Side-chain edits in a minibinder against a DUF7835 domain-containing protein

The target is a DUF7835 domain-containing protein, with the sequence: MGSDAPGGDSRRETCENCCRETPHDVTVDLLVERAADSSLARRPYRVSTCRECGAESRQAIGQT

The starting minibinder has the sequence: SDEKAYKALAKALDIIKEKNPKQRKKAEAVKKKLEKMYKSGKFSKELAKAAISLYNAVKHETDPIILKLLAKEIAKVIDEFN

Predicted complex (target, then binder):
């Protein structure tokens, strides 16, 4: 039966929703934001998704 | 400014090769594709902004897993703008 999840990398992190450490899918996504000059800009975010409940967290990489 | 952004993204790929040697072949291939895109005039202002953000993310990152994922995103954005 076993199956491996494609994409991203797995990492154990505390899940606030599950109130314990769970496996998370970690990926990097470029999210589109409107820049001060009205142009669209992409910024990389670290996205961590709990494999148990699906809760997602996002953190900008670099300047935060 | 486009030249500075191109050089920043090329430098980001060099940093990824140094900090995560398992990504060396992928980063080298992406860098060659980036060079071809820049020389052909396809390096847009929108890509230049993304390139600066990606460089800033890479230059202080130490986690090889995040560096691998950053390399993947750099490759994706290059393919999208090419």
């Amino acid at each position: 039966m076993g199956s491996d999840a494609p994409g991203g990398d797995s990492r154990r992190e505390t899940c606030e929703n599950c109130c314990r450490e769970t496996p998370h899918d970690v990926t990097v996504d470029l999210l589109v934001e409107r820049a001060a000059d009205s142009s669209l800009a992409r910024r990389p975010y670290r996205v961590s998704t709990c494999r148990e409940c699906g809760a997602e967290s996002r953190q900008a990489i670099g300047q935060t | 400014s486009d030249e500075k952004a191109y050089k920043a993204l090329a430098k980001a790929l060099d940093i990824i090769k140094e900090k995560n040697p398992k990504q060396r072949k992928k980063a080298e291939a992406v860098k060659k594709k980036l060079e071809k895109m820049y020389k052909s005039g396809k390096f847009s202002k929108e890509l230049a902004k993304a390139a600066i953000s990606l460089y800033n993310a890479v230059k202080h990152e130490t986690d090889p897993i995040i560096l691998k994922l950053l390399a993947k995103e750099i490759a994706k954005v290059i393919d999208e703008f090419n």

Every structure and every effect on binding described here is predicted by computation, not measured.

The first mutant, L54S, is a poorer predicted binder than its parent, the starting design. In the parent, L54 on binder helix 3 rests against target L30 and P44, whereas serine only grazes them. Binder E73 gains a contact with target D29, but a small polar side chain is probably a poor substitute for leucine on this nonpolar patch. The edit is dropped.

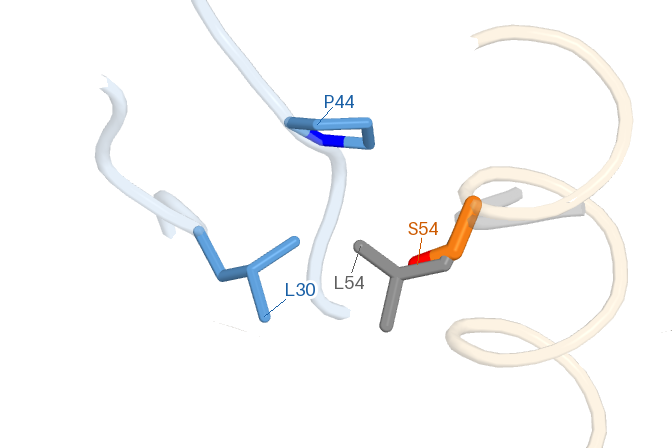
L54S beside target L30 and P44, with the old side chain in gray, the new one in orange and target residues in blue. These views use one predicted model apiece and draw its polar contacts as dashes; the text goes by what most predictions agree on, which may be fewer bonds.

K49H leaves the ranking about where it was. The lysine, on helix 3, forms a salt bridge with target D37 and a hydrogen bond to target S39. Histidine is shorter and mostly uncharged, and it merely brushes target S39 and L40. The lysine's polar contacts thus seem to add little, perhaps because water competes for them. The parent is unchanged.

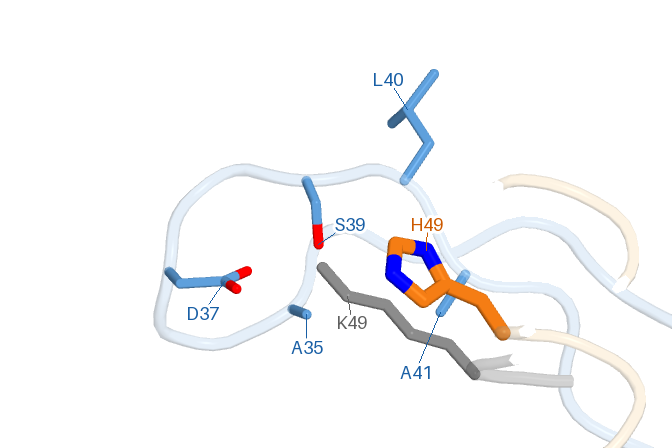
K49H with target A35, D37, S39, L40 and A41.

With K49Q+A57M, the modelled interaction gets much weaker. The parent has the K49 contacts just described and, farther along helix 3, A57 lying against target I61. The mutant cannot be placed reliably on the target, so its contacts offer no explanation. Since position 49 tolerates histidine, crowding by the long methionine is a reasonable suspicion, but the edits are not tested separately. Both are discarded.

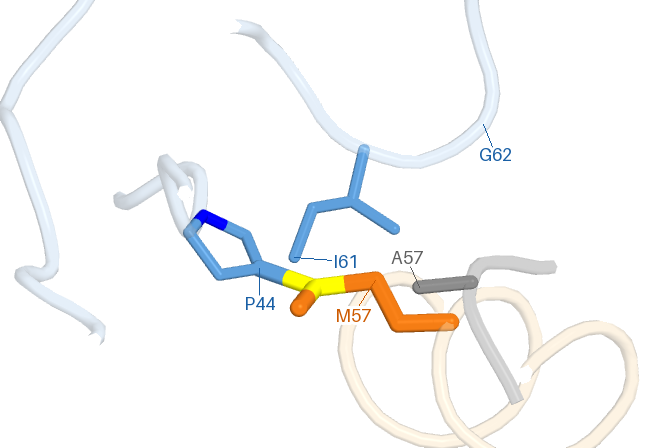
A57M with target P44, I61 and G62.

The mutant E61Y+F81M ranks lower than the parent. In a binder loop, tyrosine settles against target I61, which the glutamate scarcely reaches. On helix 4, methionine loses the light touch that F81 has with target R42. Binder S53 and E73 also pick up contacts with target P44 and D29, respectively. With more gained than lost, the contacts do not explain the decline, and neither edit is kept.

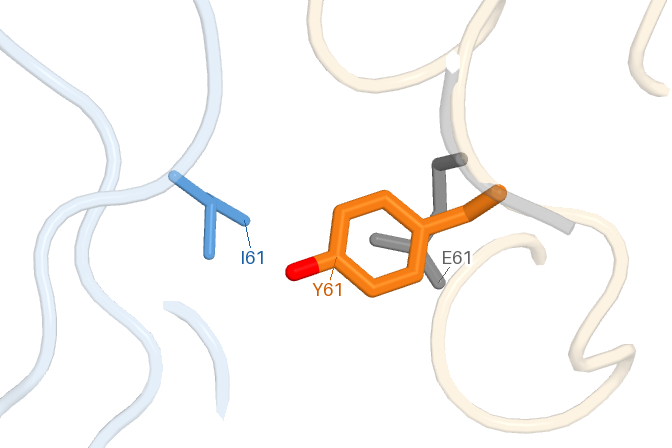
E61Y beside target I61.

S53D+E73D is computed to be unfavorable. On helix 3, aspartate skims the target strand around R42 to P44 much as serine does, forming no salt bridge with its arginines. On helix 4, the shorter D73 still meets target V28 and avoids the closeness of E73 to the negative target D29, while binder L70 gains contact with target I61. One possible cost is an unpaired charge at 53, though the contacts do not single out either edit. The parent stays.

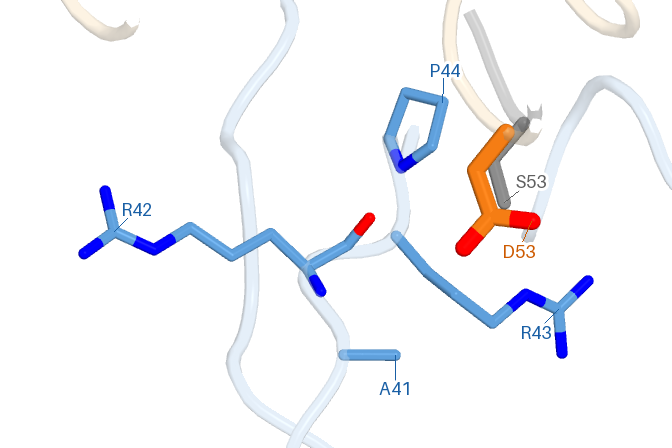
S53D alongside target A41, R42, R43 and P44.

N56R makes no appreciable difference to predicted binding. The asparagine on helix 3 lies just within reach of target G62 and Q63, and arginine makes only a glancing contact with G62. This position appears to sit at the rim of the interface, where a longer, charged side chain finds no partner. The edit is not adopted.

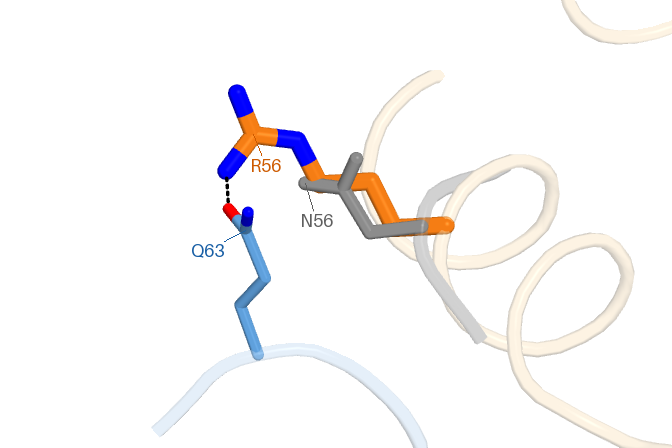
N56R near target Q63.

D63K+I65V gives a poorer predicted binder. In the loop before helix 4, binder D63 forms a salt bridge with target R11, and lysine replaces that attraction with neighboring positive charges. Valine at 65 sits closer to target D9 than the isoleucine does, and binder L70 reaches target I61. The charge reversal is the likelier cause, although the paired edits leave this unproven. Both are dropped.

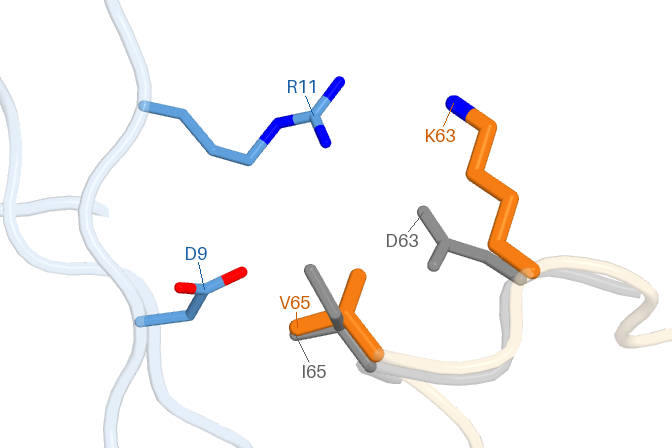
D63K and I65V with target D9 and R11.

For L69I+E73K, the modelled interaction gets weaker. In the parent, L69 on helix 4 lies across target strand residues V26, T27 and V28, and E73 touches V28 a turn later. Lysine might be expected to suit the nearby target D29, while isoleucine, branched close to the backbone, might fit the strand less well. The mutant's placement is too uncertain to check either idea, and the parent is retained.

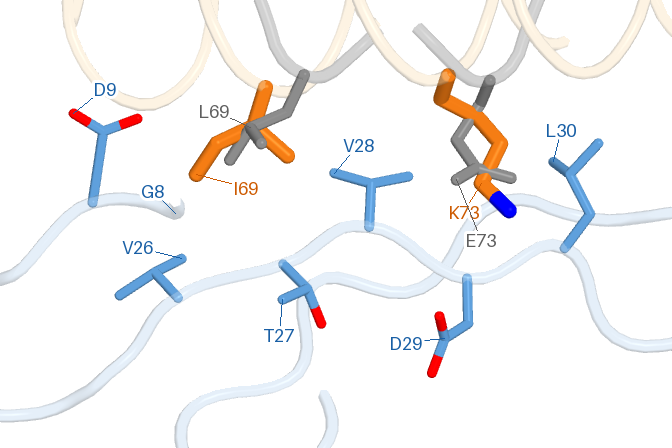
L69I and E73K near target residues including V26, T27, V28, D29 and L30.

I65L ranks higher than the parent. Isoleucine at this helix 4 position makes only faint contact with target D9 and R11, whereas leucine nestles against both and extends to target V26. Binder K49 also gains a hydrogen bond to the backbone of target L40. The two side chains are isomers, so the benefit probably comes from shape: leucine branches farther from the backbone and is also better suited to a helix. This mutant becomes the parent.

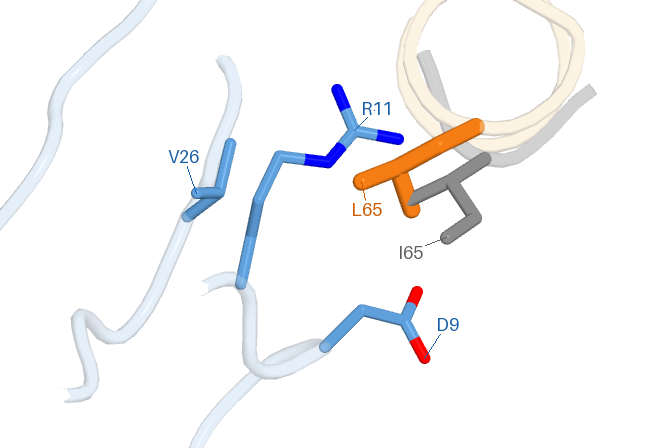
I65L with target D9, R11 and V26.

A50T is computed to be favorable. Alanine on helix 3 hardly reaches target R42, but threonine both leans on it and forms a hydrogen bond to its backbone. A strand with a free backbone group plausibly rewards a short polar side chain of this kind.

The neighboring contacts shift as well. Binder E46 meets target L40, and K49 exchanges its bond to the L40 backbone for its earlier links to target D37 and S39. Binder S53 loses a hydrogen bond to the R42 backbone that it has in the parent, and L54 loses target L30. A50T is carried forward with I65L.

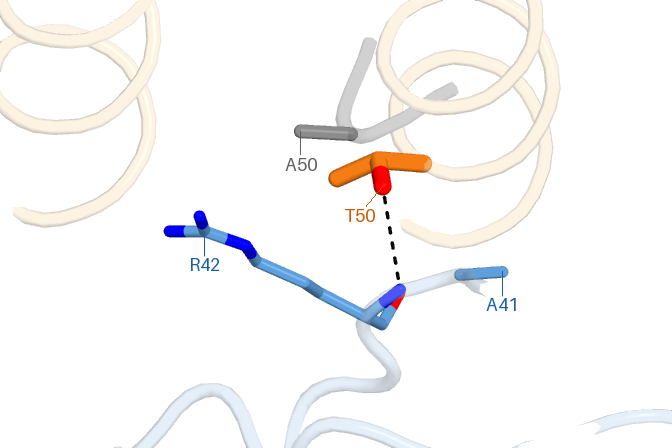
A50T beside target A41 and R42.

The mutant E73A ranks about level with the new parent. Glutamate here touches target V28 and L30, and alanine keeps only the L30 contact. The charge and most of the side chain therefore seem dispensable beside these nonpolar residues. With no gain, the parent keeps E73.

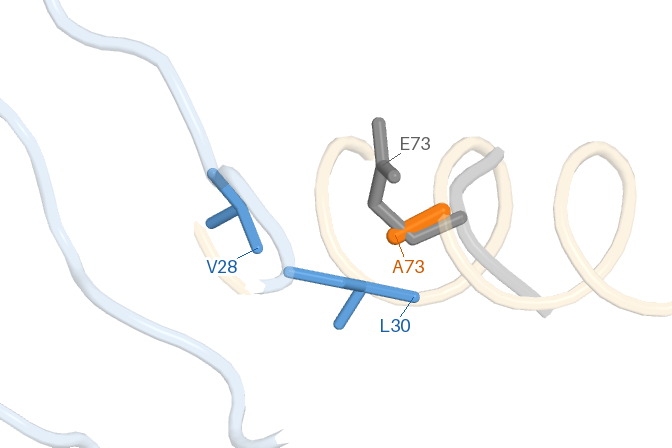
E73A with target V28 and L30.

Predicted binding is essentially unchanged by L69F. The phenyl ring covers target T27 and V28, as leucine does in the parent. Binder I66 gains contact with V28, while E73 loses it and V77 parts from target L30. The site seems to accept a larger hydrophobic group, with gains and losses roughly cancelling. Leucine is retained.

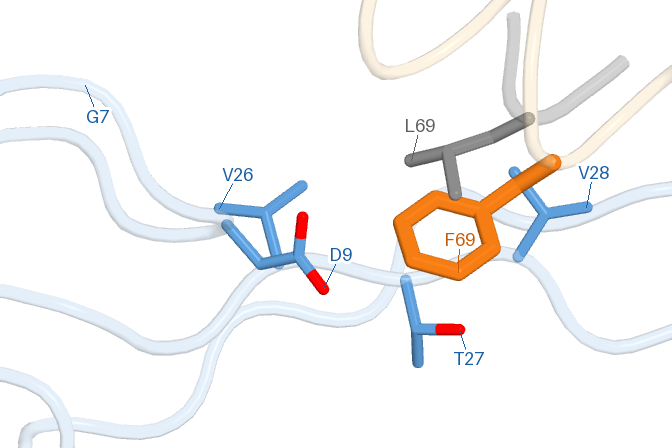
L69F near target G7, D9, V26, T27 and V28.

A57L+L69Y is a much poorer predicted binder. Leucine keeps the alanine's contacts with target P44 and I61 and adds G62. Tyrosine still covers target T27 and V28, and it also touches and hydrogen bonds to target D9. Elsewhere, despite some new contacts, binder L70, V77 and F81 pull away from target P44, L30 and R42, respectively, and E73 approaches the similarly charged target D29.

Because phenylalanine is tolerated at 69, extra bulk at 57 may be displacing the binder, though the tyrosine hydroxyl could also be responsible. Neither edit is kept.

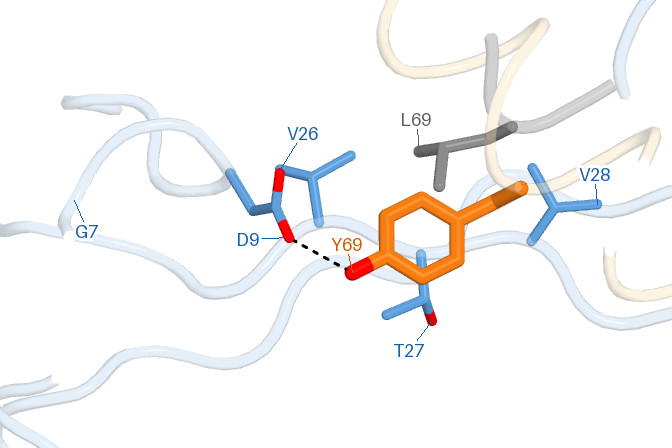
L69Y near target G7, D9, V26, T27 and V28.

With S53N+E73A, the modelled interaction gets stronger. Serine at 53 only skirts target R42, R43 and P44, while the longer asparagine forms a hydrogen bond to the R42 backbone. Alanine at 73 again keeps target L30 and gives up V28, and binder K49 trades its bond to target S39 for contact with A35. E73A alone is neutral on this same parent, so the gain most likely comes from N53, whose amide can bond to the strand without bringing a charge. Both edits enter the parent.

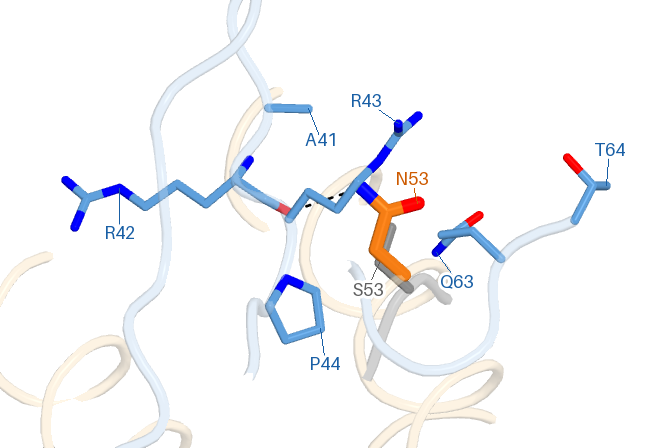
S53N with target A41, R42, R43, P44, Q63 and T64.

E28K has no clear effect on the ranking. This position is on binder helix 2, and neither glutamate nor lysine makes lasting contact with the target. Even a charge reversal appears to matter little away from the interface. The parent stays as it is.

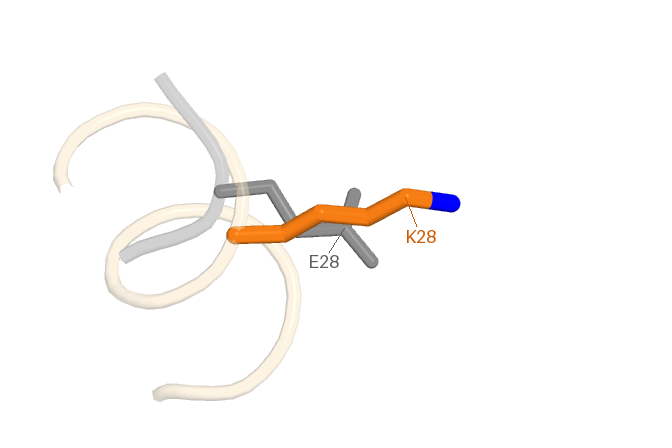
E28K, with no target residue near enough to be drawn.

The mutant E46Q+K68I ranks lower. In the parent, E46 on helix 3 touches target L40 and forms a salt bridge with target R42, while K68 on helix 4 pairs with target D9. Neither neutral replacement stays in contact with the target. Binder K45, A57 and V77 also lose target S39, P44 and L30, respectively. The lost charge pairs probably help to seat the helices, although their separate contributions are unknown. Both edits are dropped.

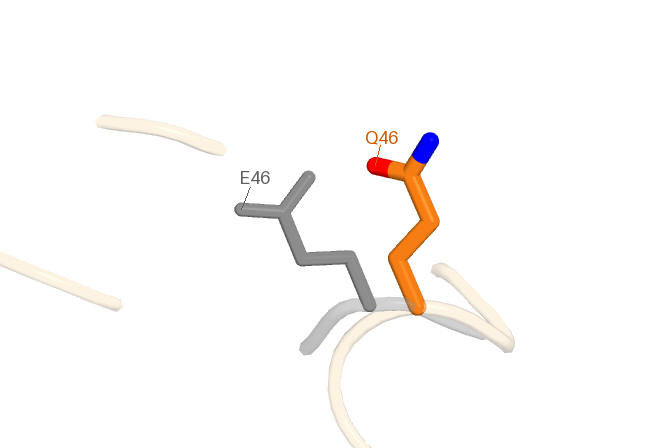
E46Q, with the old binder laid onto the new pose and no target residue near enough to be drawn.

K68Y+A73L is computed to be unfavorable. Tyrosine gives up the salt bridge with target D9 and lies instead against target A5 and P6, while leucine at 73 reaches target V28 as well as L30. Among other shifts, binder P64 gains target P6, but L65 loses target D9, L69 loses V26 and A57 loses P44. The new nonpolar contacts apparently fail to repay these losses. This again hints that K68 is useful, without isolating it, and the parent is kept.

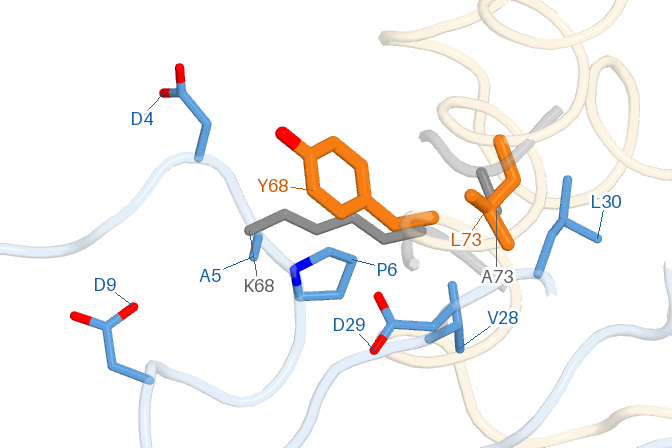
K68Y and A73L with target residues including A5, P6, D9, V28 and L30.

A57N makes the modelled interaction weaker. Asparagine preserves the contacts with target P44 and I61 and adds a hydrogen bond to the backbone of target G62. Binder K49 moves from target A35 to S39, which binder K45 leaves. The direct contacts do not account for the decline, but methionine and leucine at 57 also occur in lower-ranking mutants, suggesting a space too tight for much more than a methyl group. Alanine stays.

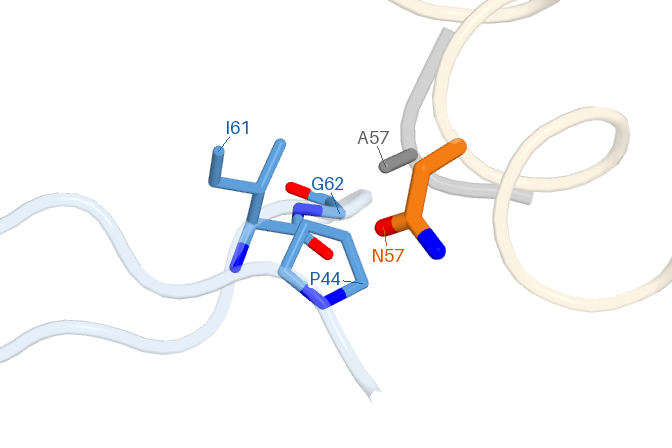
A57N with target P44, I61 and G62.

T50I+L65I yields a poorer predicted binder. Isoleucine at 50 still lies against target R42 but has no hydroxyl to bond with its backbone. Isoleucine at 65 returns to the faint contact with target D9 and R11 seen in the starting design. Binder E46 also loses target L40 and its salt bridge with R42. Each edit removes a feature that was favorable when introduced alone, so both may contribute. Neither is kept.

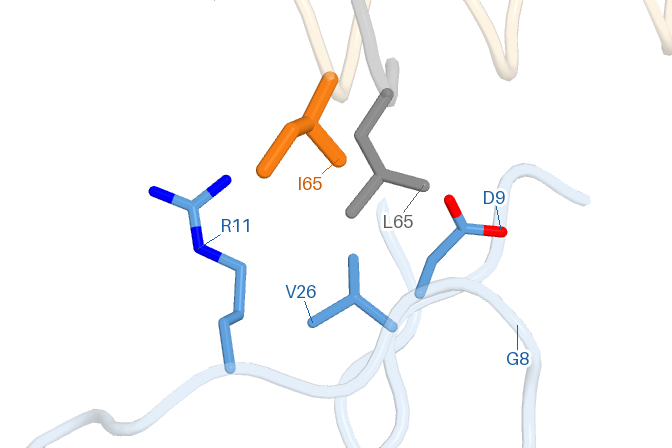
L65I with target G8, D9, R11 and V26.

The best design overall carries A50T+S53N+I65L+E73A. It ranks far higher than the starting design, and its interface is predicted with confidence. Its sequence is: SDEKAYKALAKALDIIKEKNPKQRKKAEAVKKKLEKMYKSGKFSKELAKTAINLYNAVKHETDPLILKLLAKAIAKVIDEFN

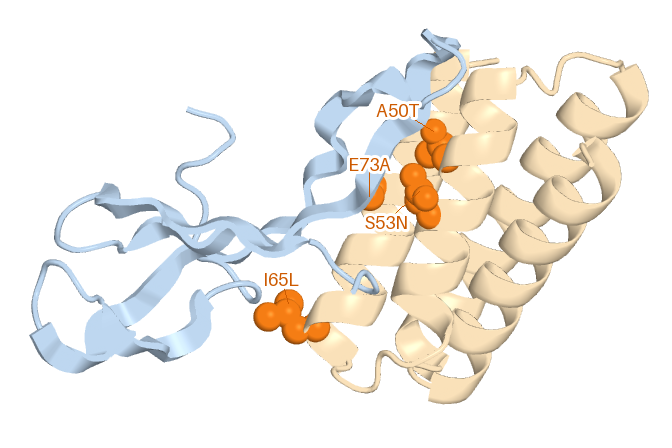
The final complex, with the target in pale blue, the binder in pale orange and side chains that differ from the start as orange spheres.

Against this target, the predictions favor an interface carried by binder helices 3 and 4. On helix 3, they favor short, neutral polar side chains, threonine at 50 and asparagine at 53, that hydrogen bond to the backbone of target R42. Position 54 is best left as leucine against target P44, and position 57 as a small alanine against P44 and I61. On helix 4, leucine is preferred to isoleucine at 65, beside target D9 and R11, and either leucine or phenylalanine suits position 69 over the strand at T27 and V28. Alanine suffices at 73. Binder I66 against target R46, V77 against L30 and R42, and F81 against R42 complete the packing, though none is tested alone.

The favored design also matches the target's charges, pairing binder E46 and E80 with target R42, binder D63 with target R11, and binder K68 with target D9. Support for E46, D63 and K68 comes only from paired edits, and E80 is untested. The salt bridge from binder K49 to target D37 appears less important, and binder positions 28 and 56 tolerate the changes tried. The predictions argue against enlarging position 57 or putting a small polar residue at 54 and, less directly, against removing the hydroxyl at 50, placing a positive charge next to target R11, or trading salt bridges for extra nonpolar contact.